Nanobody design against a cytoplasmic protein from Pseudomonadota

Target sequence: MTALATDSNRVYELGDINQVPVKGSSIIYQGAAVGGHSSGYARPIQNGDKFLGFADEKIDNSGGGDGIKTVRVRKRGAILLDISGVVVGDINKSVYATDDNTFTLSDTNAVYIGQISRIDSSGVALVEFDVAALPPVLEE

Starting nanobody sequence: QVQLQESGGGLVQAGGSLRLSCAASGNTFGIVSMGWYRQAPGKEREFVAGIYLDNPNYADSVKGRFTISRDNAKNTVYLQMNSLKPEDTAVYYCAAHKYYESDDYWGQGTQVTVSS

In silico complex, binder last:
């Protein structure tokens, strides 16, 4: 394929919801942070995964193989998350997941998911996320 | 709205082979995964093999002996079962999964019996 020489009719979706195949022997609970294993199958997020969004349903694939089920995920939005010790000075800081329900401001052994847009109450932050967004540039 | 019809079951001696087929009919648009489960008497139904689009996956107990394949043009999945053991004796059920549906579709099952 080369650059276009005429119009191309593209097919579009809204882009805030995705449906991804689920890794075997997994349970993904509604509200879980979902990670992509290197094989391409979704699971409860773990270090080393690609963040795929938050599960919009429960899918129990504990008795099945890779891809026998799929899960609906929200891949962009704003979500209220429990983040221990979060304060107003943390607004705009990056948020990371260490598992499907544990969120932290440290990038140590964790997967970037988004940034704090506001503090909602003690230990609760509104986190904006978009799975297509790159994490902030870090000095390594 | 999706019907699954299994075939190919039967009686075979240990070490033999069988090939199961499962044809999907009805409203088959959006089926992305098909697979096989089995249930022996007194046991829970267990996963055997599945295929997501063209990517197969197997239970550990059947790896290297069973091969799943799919004919997309016919909406049919096959399970080639080689080196059969008495432990493989079970009713084999075909299942299919559509995008955006939580419940899977199931066939009525086909009996596989492996004699010593």

The target site comprises loop residues Glu57 to Ile59 and Gly63 to Lys69, plus strand residues Gln19, Pro21, Tyr41, Thr70 and Arg72. Numbering runs sequentially along each chain, without an antibody scheme. All structures and binding effects here are computed, not measured. Each design mutates the reference, the best nanobody so far, which is initially the starting sequence.

1. Problem: What follows from mutating Val32 to Met in CDR1 and Ser102 to Asn in CDR3? Solution: Predicted affinity decreases sharply. Val32 only grazes target Thr70, and Ser102 target Glu57 and Lys69, yet the mutant has no reliable modelled placement. Such light contacts do not explain the loss.

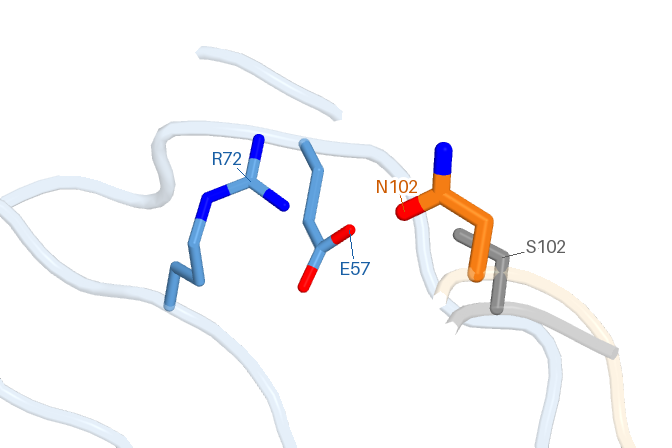
Ser102 to Asn, with the old side chain gray, the new one orange, and target Glu57 and Arg72 blue. Here and below, any dashes link polar atoms that lie close in one sampled model; only those that persist from model to model count as bonds in the text.

2. Problem: How does Tyr52 to His in CDR2 fare? Solution: It scores far below the reference. Tyr52 rests against target Pro21 and Gly67, whereas the histidine design cannot be placed with confidence. The smaller, more polar ring probably covers proline and glycine less well.

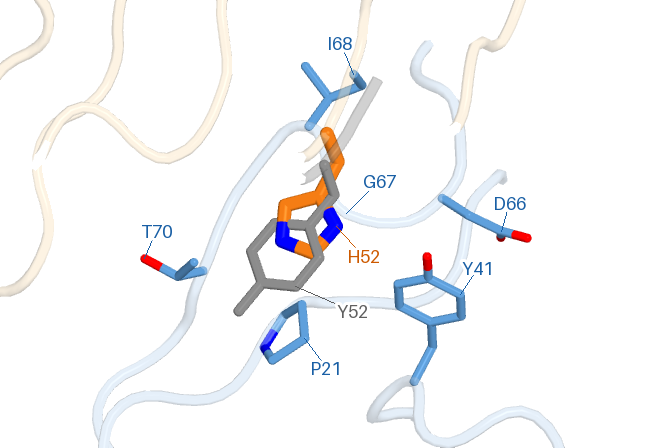
Tyr52 to His, with target residues including Pro21, Gly67 and Thr70.

3. Problem: What does Tyr100 to Ser in CDR3 do? Solution: Predicted affinity increases, and this design becomes the reference. Tyr100 lies against target Gln19, while serine lightly touches Gln19, Thr70 and Arg72. A small hydroxyl side chain may suit this polar patch better than a bulky ring.

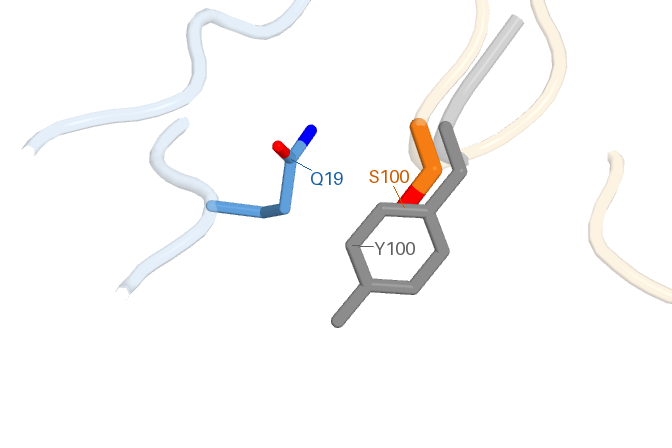
Tyr100 to Ser beside target Gln19.

4. Problem: What happens with Ser33 to Leu in CDR1 and Asn57 to Arg in CDR2? Solution: The design is a much poorer predicted binder, with no dependable pose. In the reference, Ser33 hydrogen-bonds to the backbone of target Gly67 and contacts Ile68. Binder Asn57 lies against target Gly65 and Asp66, bonding to the latter's backbone. Larger side chains may not fit so near the loop, though neither mutation is isolated.

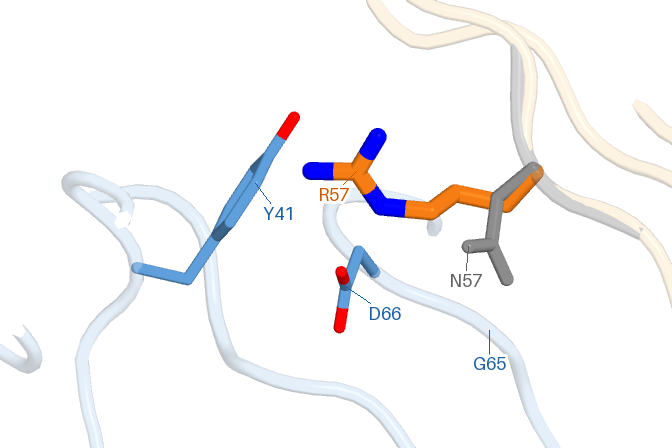
Asn57 to Arg, overlaid on the earlier pose, with target Tyr41, Gly65 and Asp66.

5. Problem: How do His97 to Ser and Ser102 to His, both in CDR3, affect the design? Solution: Predicted affinity decreases steeply, and the binding geometry becomes uncertain. His97 sits against target Ile68, Lys69 and Thr70, hydrogen-bonding to Thr70's backbone and side chain. In this reference, binder Ser102 also bonds to target Glu57. Serine is probably too short to replace the ring, but either mutation could contribute.

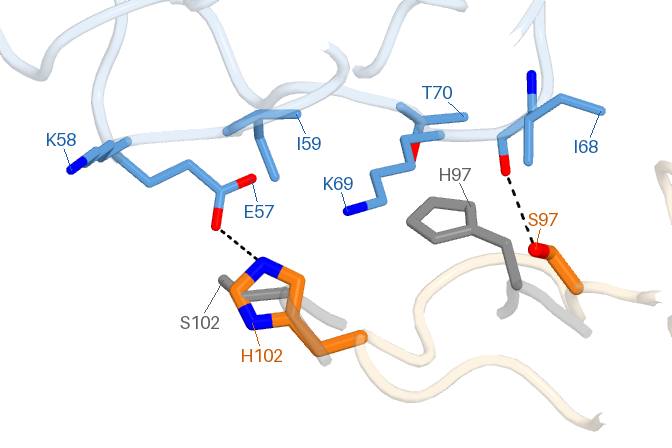
His97 to Ser and Ser102 to His, with target residues including Glu57, Ile68, Lys69 and Thr70.

6. Problem: Where does Gly50 to Leu in CDR2 score? Solution: Far below the reference. Gly50 just brushes target Ile68, and the leucine design finds no convincing pose. There may be no room for a side chain here, or CDR2 may need glycine's backbone freedom.

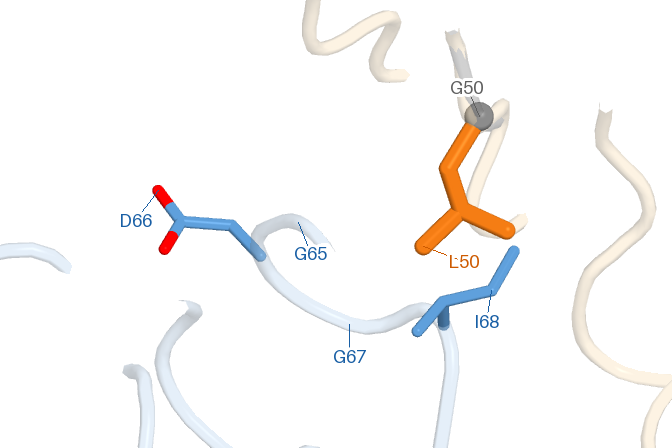
Gly50 to Leu, overlaid on the earlier pose, with target Gly65 through Ile68.

7. Problem: What is the effect of Ser33 to Asp in CDR1? Solution: It makes a far poorer predicted binder. Serine's hydrogen bond to the target Gly67 backbone and its contact with Ile68 give way to an uncertain pose. Burying a carboxylate between backbone and a hydrophobic side chain is probably costly.

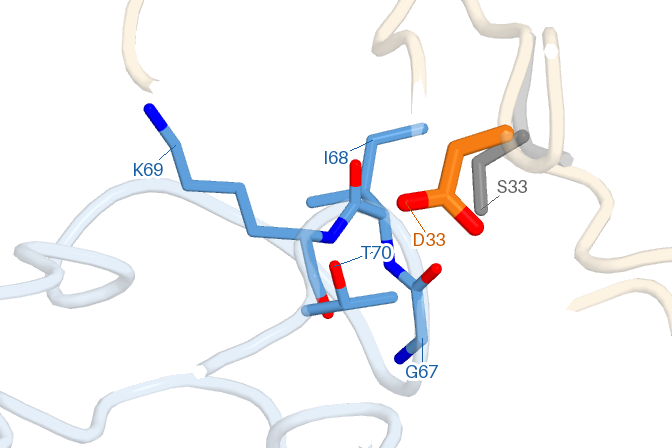
Ser33 to Asp, overlaid on the earlier pose, with target Gly67 through Thr70.

8. Problem: What comes of Asn57 to Tyr in CDR2 with Tyr99 to Leu in CDR3? Solution: Predicted affinity decreases greatly, and no trustworthy complex emerges. Asn57 bonds to the target Asp66 backbone, and binder Tyr99 leans on target Gln19. Losing the compact amide is a plausible cause, but the two effects cannot be separated.

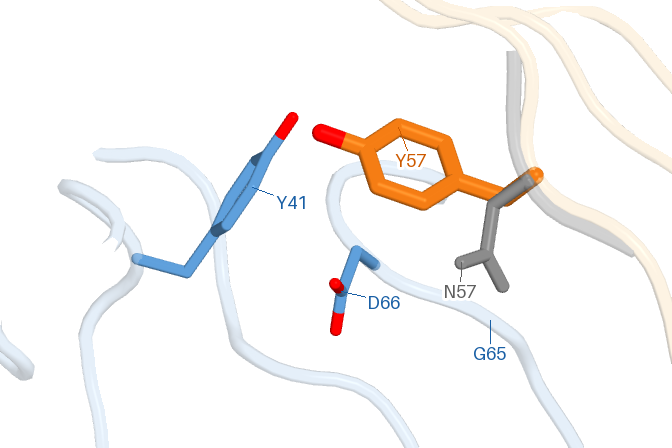
Asn57 to Tyr, overlaid on the earlier pose, with target Tyr41, Gly65 and Asp66.

9. Problem: How does the design fare with Ser33 to Val in CDR1 and Asn57 to Thr in CDR2? Solution: It scores far below the reference and lacks a reliable pose. Valine has no hydroxyl for the target Gly67 backbone, and threonine may not reach that of Asp66. Modest size alone seems insufficient at one or both positions.

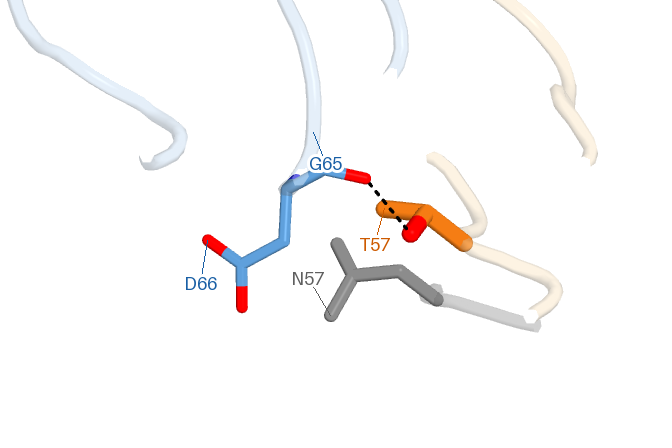
Asn57 to Thr beside target Gly65 and Asp66.

10. Problem: What follows from Tyr99 to Glu in CDR3? Solution: The design is a better predicted binder and becomes the reference. Both side chains rest on target Gln19, while binder Asn57 loses its contact with target Gly65. Glutamate may suit the polar surroundings better, although no new bond explains the gain.

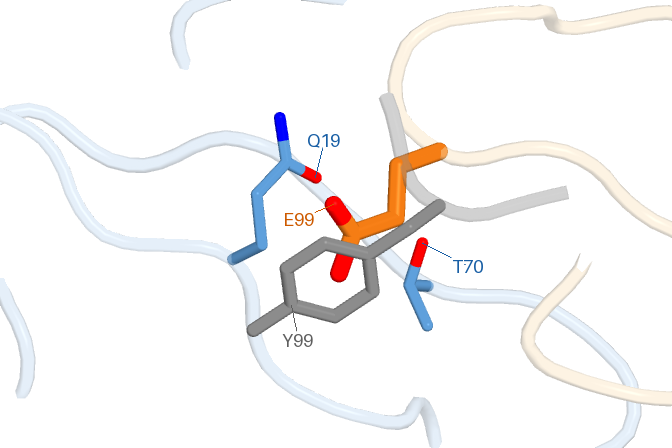
Tyr99 to Glu with target Gln19 and Thr70.

11. Problem: What does Glu99 to Ile in CDR3 do? Solution: Predicted affinity decreases, so glutamate stays. Isoleucine keeps the contact with target Gln19, but binder Asn57 loses its hydrogen bond to the target Asp66 backbone. A branched hydrophobic residue may match this polar spot poorly and shift the binder.

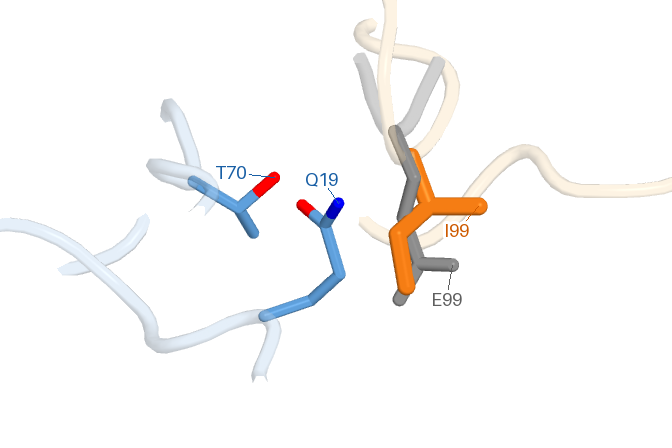
Glu99 to Ile with target Gln19 and Thr70.

12. Problem: How does Ser100 to Val in CDR3 compare? Solution: It scores below the reference, in which Ser100 now hydrogen-bonds to target Gln19 and Arg72. Valine merely skims both, and binder Asn57 again loses its bond to target Asp66. The missing hydroxyl is the likely cause.

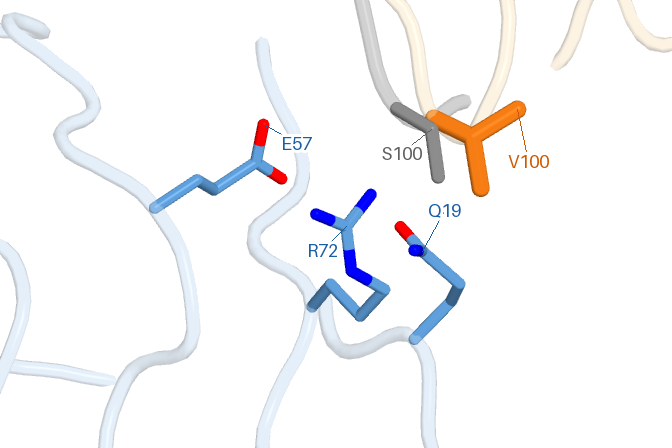
Ser100 to Val with target Gln19, Glu57 and Arg72.

13. Problem: What happens with His97 to Tyr and Glu101 to Lys in CDR3? Solution: The result is a much poorer predicted binder. Tyr97 still meets target Ile68 and Lys69 but loses the packing and hydrogen bonds with Thr70. Binder Ser33 switches its backbone partner from target Gly67 to Ile68. Binder residue 101 grazes target Ile59 in both forms, and Glu57 too as lysine. The lost Thr70 bonds seem the likelier cause, though the charge reversal is not tested alone.

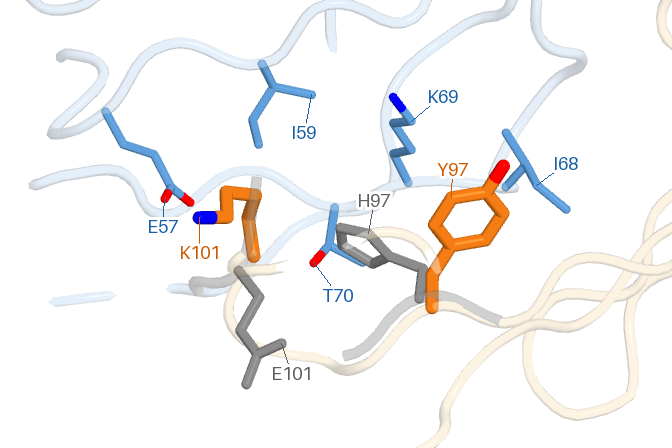
His97 to Tyr and Glu101 to Lys, with target Glu57, Ile59, Ile68, Lys69 and Thr70.

14. Problem: What comes of Asn55 to Tyr in CDR2 with Ser102 to Pro in CDR3? Solution: Predicted affinity increases, and both mutations enter the reference. Residue 55 brushes target Tyr41 before and after. Pro102 keeps serine's light contacts with target Lys58, Ile59 and Lys69 and adds one with Glu57. Proline might stiffen CDR3, but the contacts explain little, and neither mutation can take sole credit.

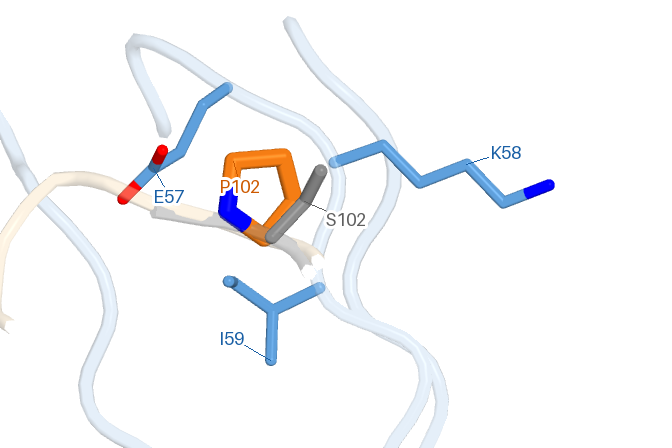
Ser102 to Pro with target Glu57, Lys58 and Ile59.

15. Problem: How does Asp104 to Lys in CDR3 fare? Solution: It scores far below the reference, without a credible pose. Asp104 forms a salt bridge with target Lys69 in the starting design, though here it only grazes that residue. Repulsion between the two lysines is a reasonable explanation.

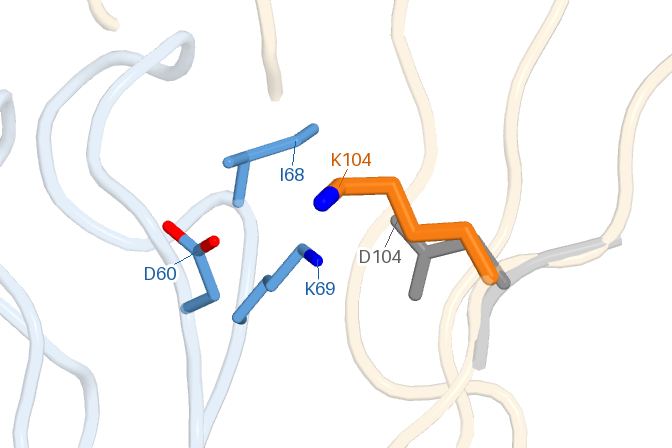
Asp104 to Lys, overlaid on the earlier pose, with target Asp60, Ile68 and Lys69.

The best design overall is design 14, which carries Asn55 to Tyr, Tyr99 to Glu, Tyr100 to Ser and Ser102 to Pro. It is a far better predicted binder than the starting nanobody, and its interface is modelled with confidence.

Final sequence: QVQLQESGGGLVQAGGSLRLSCAASGNTFGIVSMGWYRQAPGKEREFVAGIYLDYPNYADSVKGRFTISRDNAKNTVYLQMNSLKPEDTAVYYCAAHKESEPDDYWGQGTQVTVSS

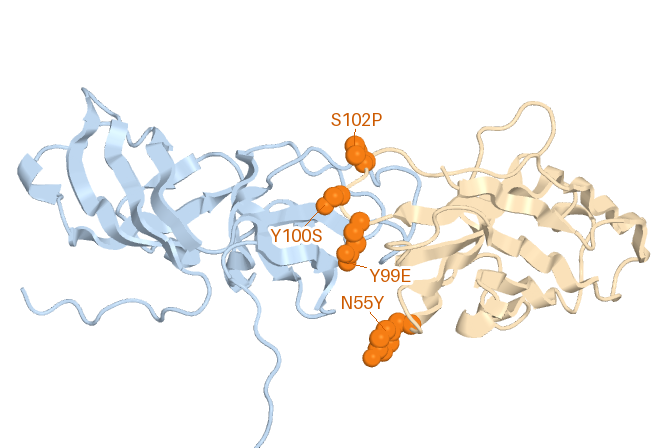
The final complex, with the target pale blue, the binder pale orange and the mutated side chains as orange spheres.

The predictions favor a binder that fits closely around the target's Gly64 to Thr70 stretch. Hydrogen bonds come from the binder's small Ser33 hydroxyl to target Gly67 and its His97 ring to target Thr70, while the compact amide of binder Asn57 lies against target Asp66. The binder's aromatic Tyr37, Phe47 and Tyr52 together cover the target's loop glycines, Ile68 and Pro21. Near target Gln19 and Arg72, polar binder residues are favored: glutamate at 99 and serine at 100. Binder Tyr55 and Pro102 are supported only as a pair.

In the binder, the predictions argue against aspartate at 33, bulk at 50, histidine at 52, hydrophobic residues at 99 or 100, and positive charge at 104. Replacing Asn57 or His97 also looks risky, although that evidence comes entirely from paired mutations.